# Designing a nanobody against a HIT domain protein

The target, a HIT domain-containing protein from Candidatus Berkelbacteria: MDKCLFCQIIEGNLPCEKVLETSHYMAFKDIHPKAPVHVLIVPKRHVERPEELRAEELHDMFLGSEEIAQILGVKETGYRLIFNVGKHAGQEIDHVHLHLLGGAPSGRMF

The starting nanobody: QVQLVESGGGLVQVGGSLRLSCVVSGSININGPMGWYRQAPGKRREMVADINWKGKTEYAGSVKGRFTISRDNAKKTSYLQMNNVKPEDTGVYYCRLKSFKDYWGQGTQVTVSS

Backbone model:
Amino acid sequence: MDKCLFCQIIEGNLPCEKVLETSHYMAFKDIHPKAPVHVLIVPKRHVERPEELRAEELHDMFLGSEEIAQILGVKETGYRLIFNVGKHAGQEIDHVHLHLLGGAPSGRMF
Amino acid sequence: QVQLVESGGGLVQVGGSLRLSCVVSGSININGPMGWYRQAPGKRREMVADINWKGKTEYAGSVKGRFTISRDNAKKTSYLQMNNVKPEDTGVYYCRLKSFKDYWGQGTQVTVSS
């Protein structure tokens, strides 16, 4: 019944600005973007850590990131892909999500 | 700016049918739940039907089996098919979009006559 924020978005119960969707993931804009392009690529299955992703899920998400970069105009200029895993990495939602950030020069790695 | 525009209201005979439409215009992405509410004179606004943006529906008990909510996400439109209408269905019907905040239409009058 009560589900994580991303599950509710994926199920259609909370709003989002959807960018792309496949059978394995949904990609939507972050509501508090850290870059001019900031998209969350989120597996439809609720898993908390990236090592729990199935091979086909992870593959689809990574191929999807290039397609999303093309859609949002950052393929040629470049973009950063980040999994934040665990508290020290700043993971605040326990549903794995891949950040896609672009549209400006990236900051420091750490 | 976001605007919700209802249409299709009017006079309908008891037992008849009417279809309401609500078009969302503006710069907002409408991936969010939509619904229809109604208000009869002297009463509070009440939920009639709800549909999430994946198509899952809910209905008020008084309209279940008679009304059908649907949506076309590509056209940013919600529909309320009202069948076998009754005098108690008379009221102003409001479209709602639950996005990052609630958006409401201006309302469209439905009057059921015998």

The site centres on the target's loop from Gly12 to Lys18, with Glu11, Glu21, Met26 and Ile31 alongside. All three of the nanobody's binding loops, CDR1, CDR2 and CDR3, reach it. Numbering is sequential along each chain, and every substitution is in the nanobody.

All structures are modelled, and every binding outcome is a prediction drawn from them, not a measurement.

## Trial 1: lysine 54 to threonine

Lys54, in CDR2, lies against target Glu11 and Gly12 and forms a salt bridge with Glu21, near the like-charged Lys44. With threonine, the binder likely ranks far below the starting design, which stays. No reliable pose emerges, perhaps because short, neutral threonine cannot keep the bridge.

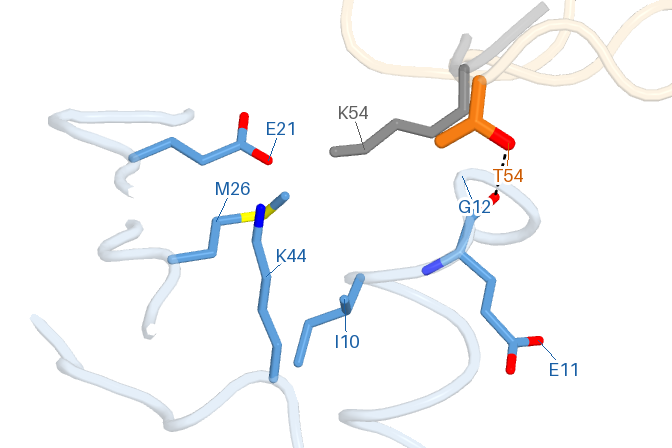
Lysine 54 to threonine near target Glu11, Glu21 and Lys44, with the old side chain gray, the new one orange and target residues blue. Here and below, any dashes link polar atoms that lie close in one sampled model; the description keeps to bonds found in a majority of the models.

## Trial 2: serine 99 to glycine

Ser99, in CDR3, only grazes target Pro15. With glycine, predicted binding rises, and the substitution is kept. The light touch remains, while the binder's Asn29 and Trp53 each lose a contact, so the contacts do not explain the gain.

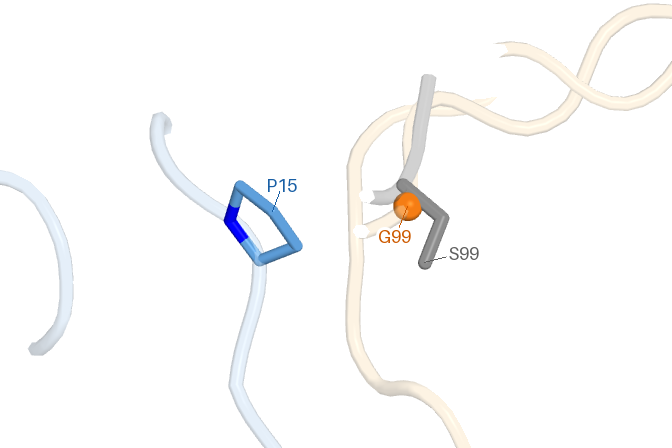
Serine 99 to glycine beside target Pro15.

## Trial 3: phenylalanine 100 to leucine

Phe100, in CDR3, rests on target Pro15, Cys16, Glu17 and Ile31. Leucine brings a large loss in predicted engagement and is dropped. The model finds no convincing pose. Aromatic rings stack well on proline, and leucine probably cannot replace that flat face.

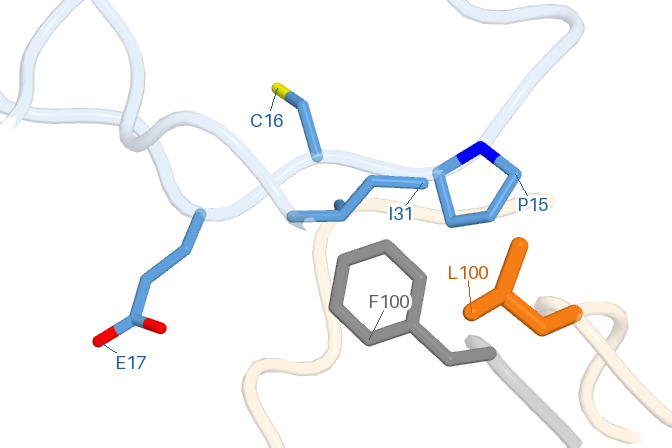
Phenylalanine 100 to leucine near target Pro15, Cys16 and Ile31.

## Trial 4: lysine 54 to tyrosine

Lys54 contacts target Glu11 and pairs with Glu21. The outcome of tyrosine is a loss of predicted binding, so lysine stays. The ring lies against target Glu11 and Gly12, but the salt bridge is gone. Bulk apparently compensates only partly for charge.

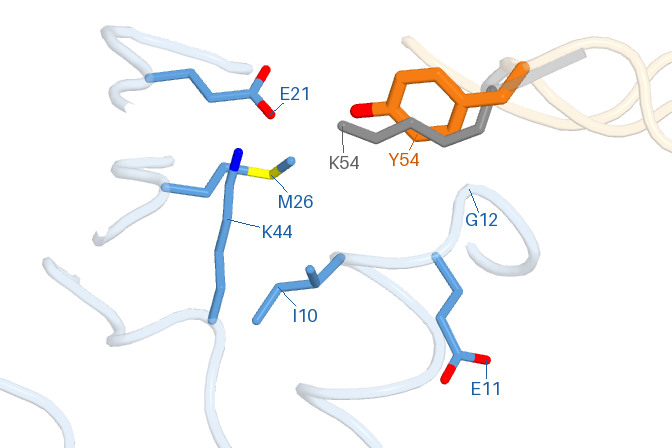
Lysine 54 to tyrosine near target Glu11, Gly12 and Glu21.

## Trial 5: asparagine 29 to tyrosine, asparagine 52 to aspartate, phenylalanine 100 to leucine

Asn29, in CDR1, brushes target residues 16 to 18. Asn52, in CDR2, hydrogen-bonds to target Asn13 and the Glu11 backbone, and Phe100 covers target Pro15. With these substitutions, the binder likely ranks far below the best design so far, which stands. No pose is reliable. Leu100 alone did comparable harm, so the other two cannot be judged.

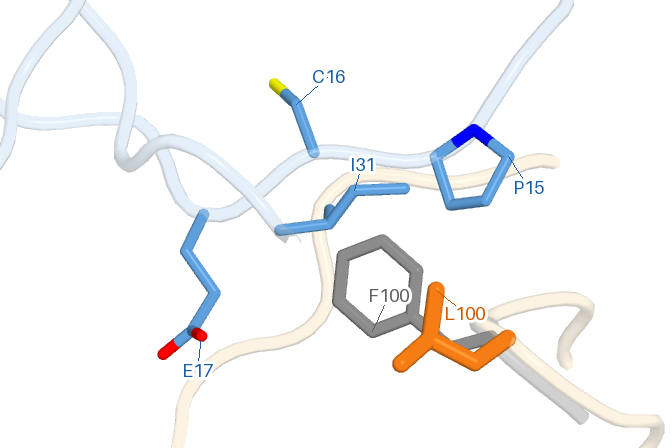
Phenylalanine 100 to leucine, overlaid on the earlier pose near target Pro15 and Ile31.

## Trial 6: lysine 98 to glutamine

Lys98, in CDR3, skims target Asn13, Leu14 and Pro15. With glutamine, modelled binding holds steady, and lysine is retained. Glutamine makes the same faint contacts, suggesting that this charge matters little.

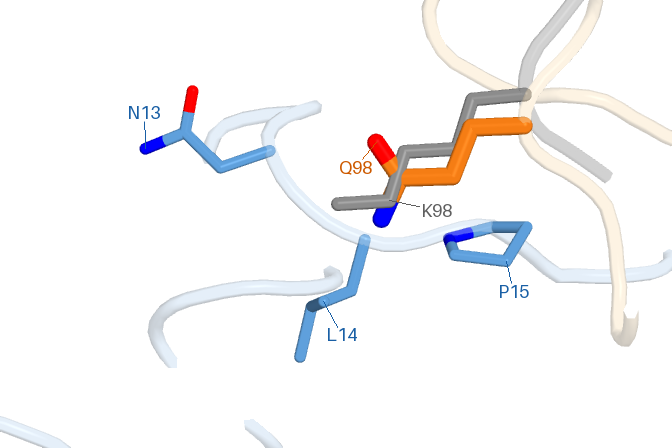
Lysine 98 to glutamine beside target Asn13, Leu14 and Pro15.

## Trial 7: lysine 54 to arginine

Lys54 sits against target Glu11 and bridges to Glu21. Arginine improves predicted engagement and is carried forward. It keeps both contacts and adds a hydrogen bond to the target's Ile10 backbone, while the binder's Trp53 gains contact with target Lys18. Arginine's broad guanidinium group can serve two partners at once, which probably helps.

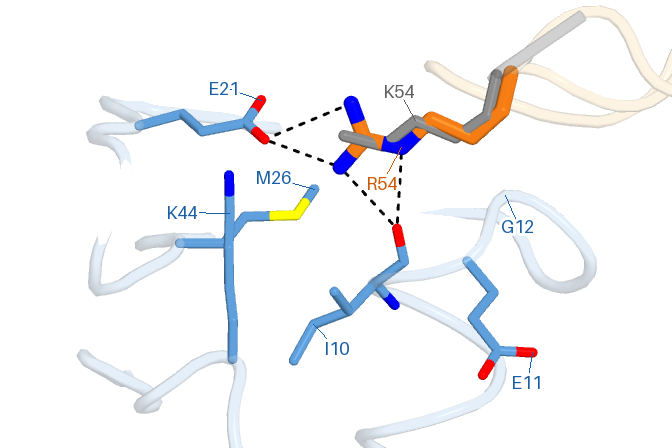
Lysine 54 to arginine near target Ile10, Glu11 and Glu21.

## Trial 8: arginine 54 to lysine, lysine 98 to leucine, phenylalanine 100 to tyrosine

Arg54 links target Ile10 and Glu21, Lys98 grazes target residues 13 to 15, and Phe100 lies on target Pro15 and Ile31. The outcome is a large loss of predicted binding, and the set is discarded. No dependable pose is found. Lys54 reverses an earlier gain, but the blame cannot be apportioned.

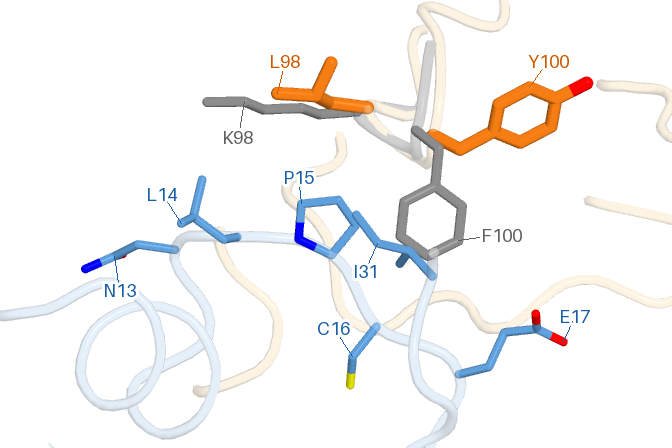
Phenylalanine 100 to tyrosine and lysine 98 to leucine, overlaid on the earlier pose near target Asn13, Pro15 and Ile31.

## Trial 9: asparagine 31 to isoleucine

Asn31, in CDR1, pairs backbone to backbone with target Cys16 and hydrogen-bonds to the Lys18 backbone. With isoleucine, the binder likely ranks far below the best design so far, so asparagine stays. The pose becomes uncertain. In this setting, the bond to target Lys18 may be hard to spare.

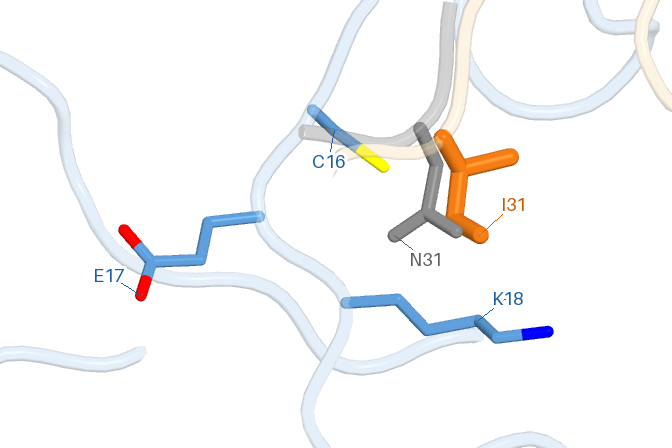
Asparagine 31 to isoleucine near target Cys16 and Lys18.

## Trial 10: isoleucine 28 to threonine, asparagine 31 to isoleucine, phenylalanine 100 to tyrosine

Ile28, in CDR1, touches target Glu17. Asn31 bonds to target Cys16 and Lys18, and Phe100 spans target residues 15 to 17 and Ile31. Predicted binding rises, and all three substitutions are kept.

Thr28 makes no lasting contact, and the binder's Ile30 takes over against target Glu17. The binder's Ile31 keeps the backbone pairing and nestles against target Cys16, while Tyr100 rests on target Pro15 and Ile31. Isoleucine at 31 was harmful alone, so its effect appears to depend on the accompanying changes. No single substitution can take the credit.

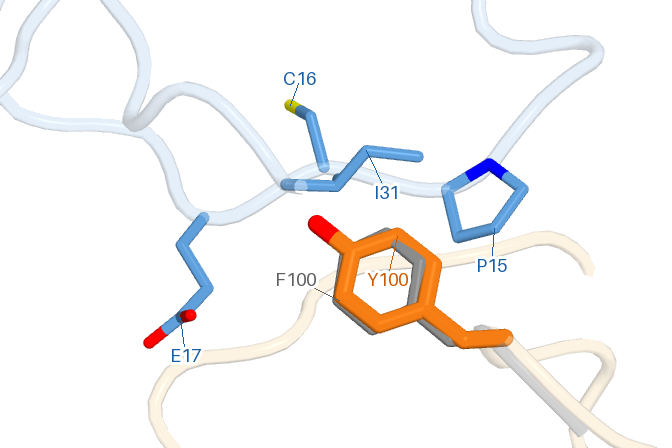
Phenylalanine 100 to tyrosine near target Pro15 and Ile31.

## Trial 11: isoleucine 31 to methionine

The binder's Ile31 lies against target Cys16 and pairs with its backbone. Methionine lowers predicted engagement and is dropped. The pairing survives, but the side chain now meets target Lys18 instead. Compact isoleucine may fit Cys16 better than long, flexible methionine.

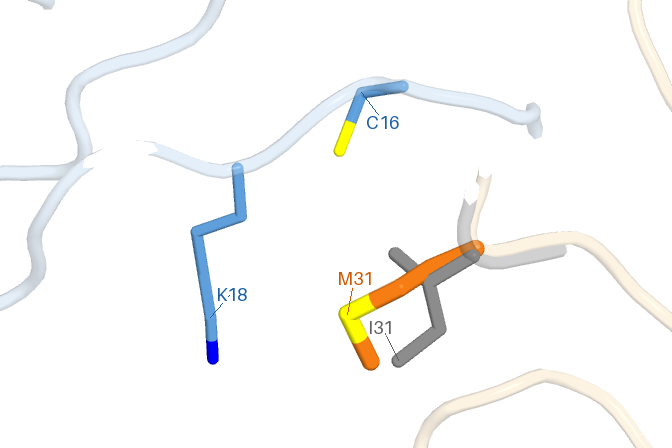
Isoleucine 31 to methionine near target Cys16 and Lys18.

## Trial 12: asparagine 29 to arginine, isoleucine 31 to valine, asparagine 52 to arginine

Asn29 brushes target residues 16 to 18, the binder's Ile31 contacts target Cys16, and Asn52 holds target Glu11, Gly12 and Asn13. The outcome is a large loss of predicted binding, and none is kept.

Val31 preserves the contacts with target Cys16. Arg29 gains target Glu17 and Lys18 but approaches the target's positive Lys29. Arg52 keeps only target Asn13, and the binder's Pro33 and Trp53 lose their hold on target Leu14. Disruption around position 52 is a plausible cause, though not isolated.

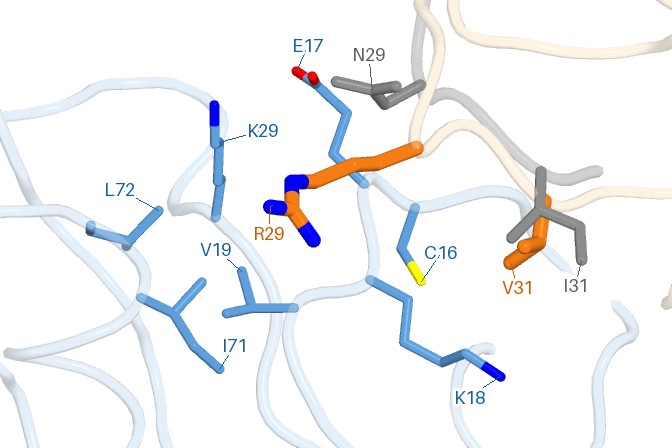
Asparagine 29 to arginine and isoleucine 31 to valine near target Cys16, Glu17, Lys18 and Lys29.

## Trial 13: glycine 32 to serine, arginine 54 to tyrosine, tyrosine 100 to arginine

Gly32, in CDR1, lightly touches target Pro15, Arg54 bridges to target Glu21, and Tyr100 covers target Pro15 and Ile31. With these substitutions, the binder likely ranks far below the best design so far, which stands. No credible pose remains. Removing the salt bridge and the ring on Pro15 may both contribute.

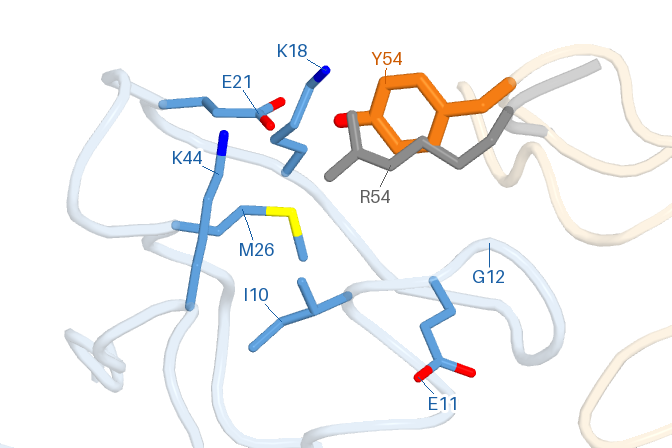
Arginine 54 to tyrosine, overlaid on the earlier pose near target Ile10, Glu11 and Glu21.

## Trial 14: asparagine 52 to tyrosine, arginine 54 to lysine, glycine 99 to aspartate

Asn52 bonds to target Glu11 and Asn13, Arg54 to target Ile10 and Glu21, and Gly99 skims target Pro15. Modelled binding drops sharply, and the set is discarded. The model settles on no pose. Tyrosine may be too bulky for position 52, but the effects are inseparable.

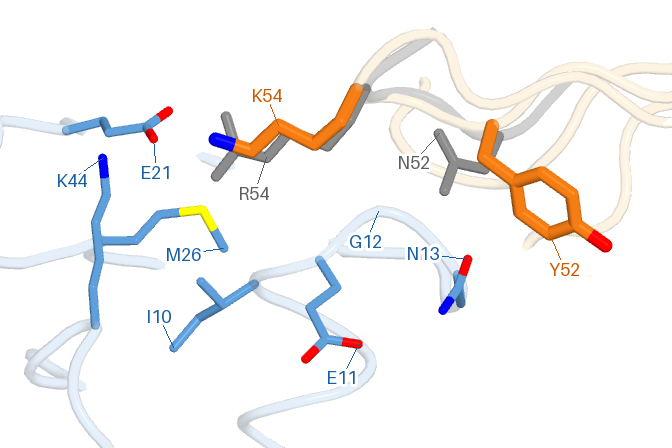
Arginine 54 to lysine and asparagine 52 to tyrosine, overlaid on the earlier pose near target Glu11, Asn13 and Glu21.

## Trial 15: asparagine 52 to tyrosine, tryptophan 53 to glycine, lysine 98 to isoleucine

Asn52 holds target residues 11 to 13, which Lys98 only borders. Trp53, in CDR2, lies on target Gly12 and Met26 and bonds to the Gly12 and Leu14 backbones. Predicted engagement falls steeply, and none is kept. No pose is trustworthy, perhaps because two central CDR2 side chains go at once.

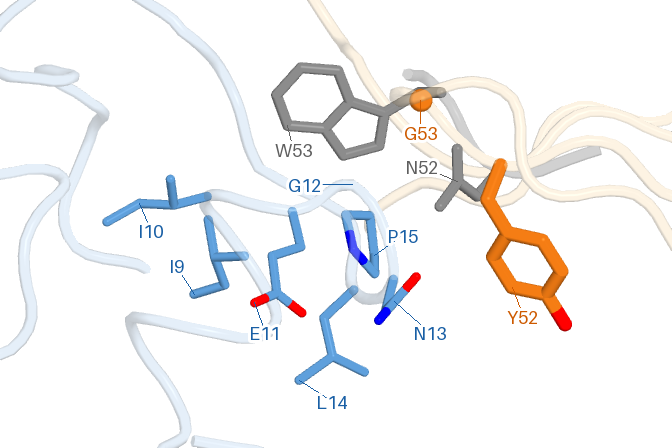
Tryptophan 53 to glycine and asparagine 52 to tyrosine near target Gly12, Asn13 and Leu14.

## Trial 16: tyrosine 100 to tryptophan

Tyr100 rests on target Pro15 and Ile31. The outcome of tryptophan is no real change in predicted binding, so tyrosine stays. The larger ring also reaches target Cys16 and Glu17, suggesting that an aromatic face matters more than its size.

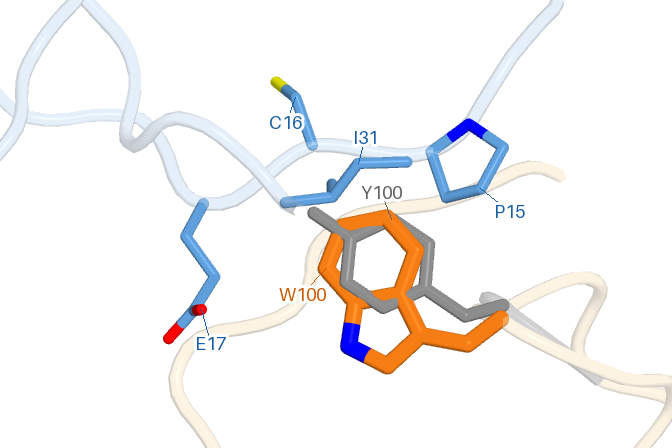
Tyrosine 100 to tryptophan near target Pro15, Cys16, Glu17 and Ile31.

## Trial 17: tryptophan 53 to tyrosine

Trp53 contacts target Gly12, Leu14 and Met26. With tyrosine, the binder likely ranks alongside the best design so far, and tryptophan is retained. Tyr53 keeps target Gly12 and loses Leu14 and Met26, but it and the binder's Asn29 gain hydrogen bonds to target Lys18. The changes may roughly cancel.

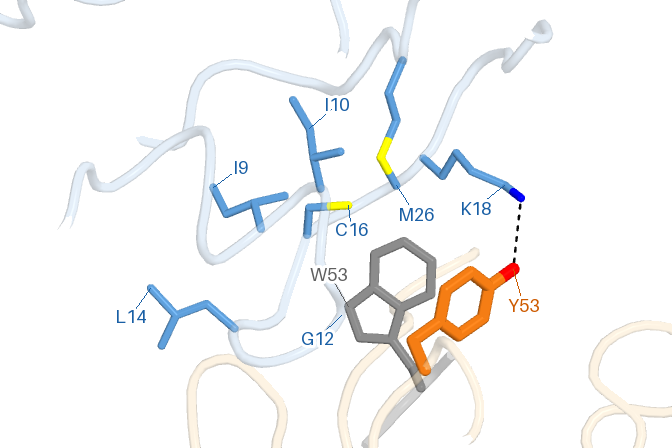
Tryptophan 53 to tyrosine near target Gly12, Lys18 and Met26.

## Trial 18: isoleucine 31 to aspartate

The binder's Ile31 meets target Cys16 through both backbone and side chain. With aspartate, modelled binding drops sharply, so isoleucine stays. Only the backbone pairing remains, and a charged group probably suits this nonpolar contact poorly.

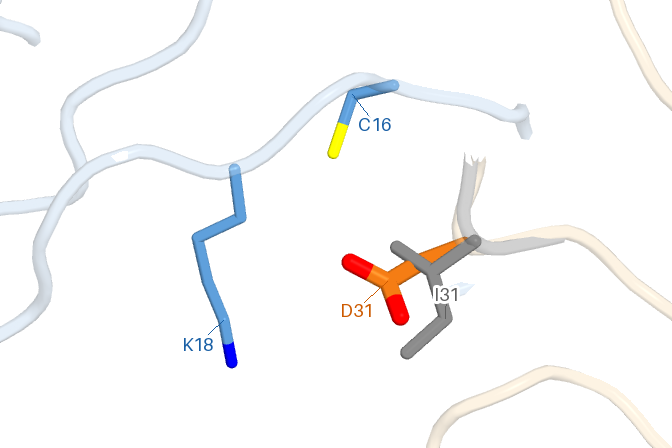
Isoleucine 31 to aspartate near target Cys16 and Lys18.

## Trial 19: glycine 99 to serine

Gly99 just brushes target Pro15. Serine leaves predicted engagement about the same, and glycine stays. The light contact persists, while the binder's Asn29 replaces Ile30 at target Glu17. Glycine's earlier advantage seems to depend on the surrounding sequence.

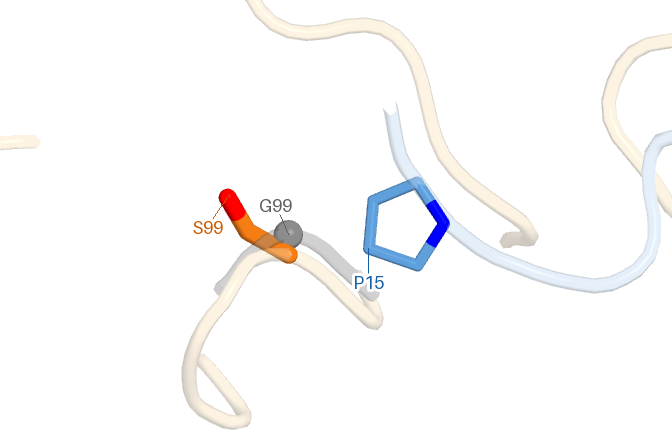
Glycine 99 to serine beside target Pro15.

## The final design

The best design overall comes from trial 10: QVQLVESGGGLVQVGGSLRLSCVVSGSTNIIGPMGWYRQAPGKRREMVADINWRGKTEYAGSVKGRFTISRDNAKKTSYLQMNNVKPEDTGVYYCRLKGYKDYWGQGTQVTVSS

It carries Thr28, Ile31, Arg54, Gly99 and Tyr100. It is predicted to bind far better than the start, and its interface is modelled with confidence.

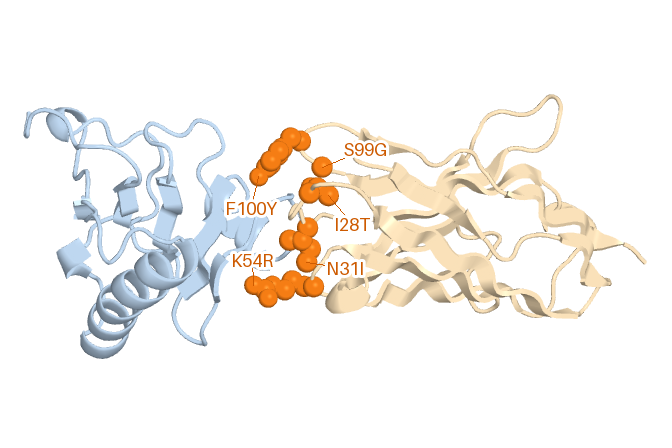
The final complex, with the target pale blue, the binder pale orange and side chains that differ from the start as orange spheres.

## What this target wants

The predictions favor a long, positive side chain at binder position 54, preferably arginine, to reach target Glu21 and the Ile10 backbone. They favor an aromatic ring at 100, over target Pro15 and Ile31. At 53, tryptophan and tyrosine serve about equally against target Gly12. Asn52 looks worth preserving for its hydrogen bonds to target Glu11 and Asn13, although it was only replaced in combinations.

Binder position 31 pairs with the target's Cys16 backbone. Isoleucine is favored there alongside Thr28 and Tyr100, but not as a lone change. Positions 98 and 99 are peripheral, tolerating glutamine and, in the final design, serine respectively.

The predictions argue against threonine or tyrosine at 54, leucine at 100, and methionine or aspartate at 31.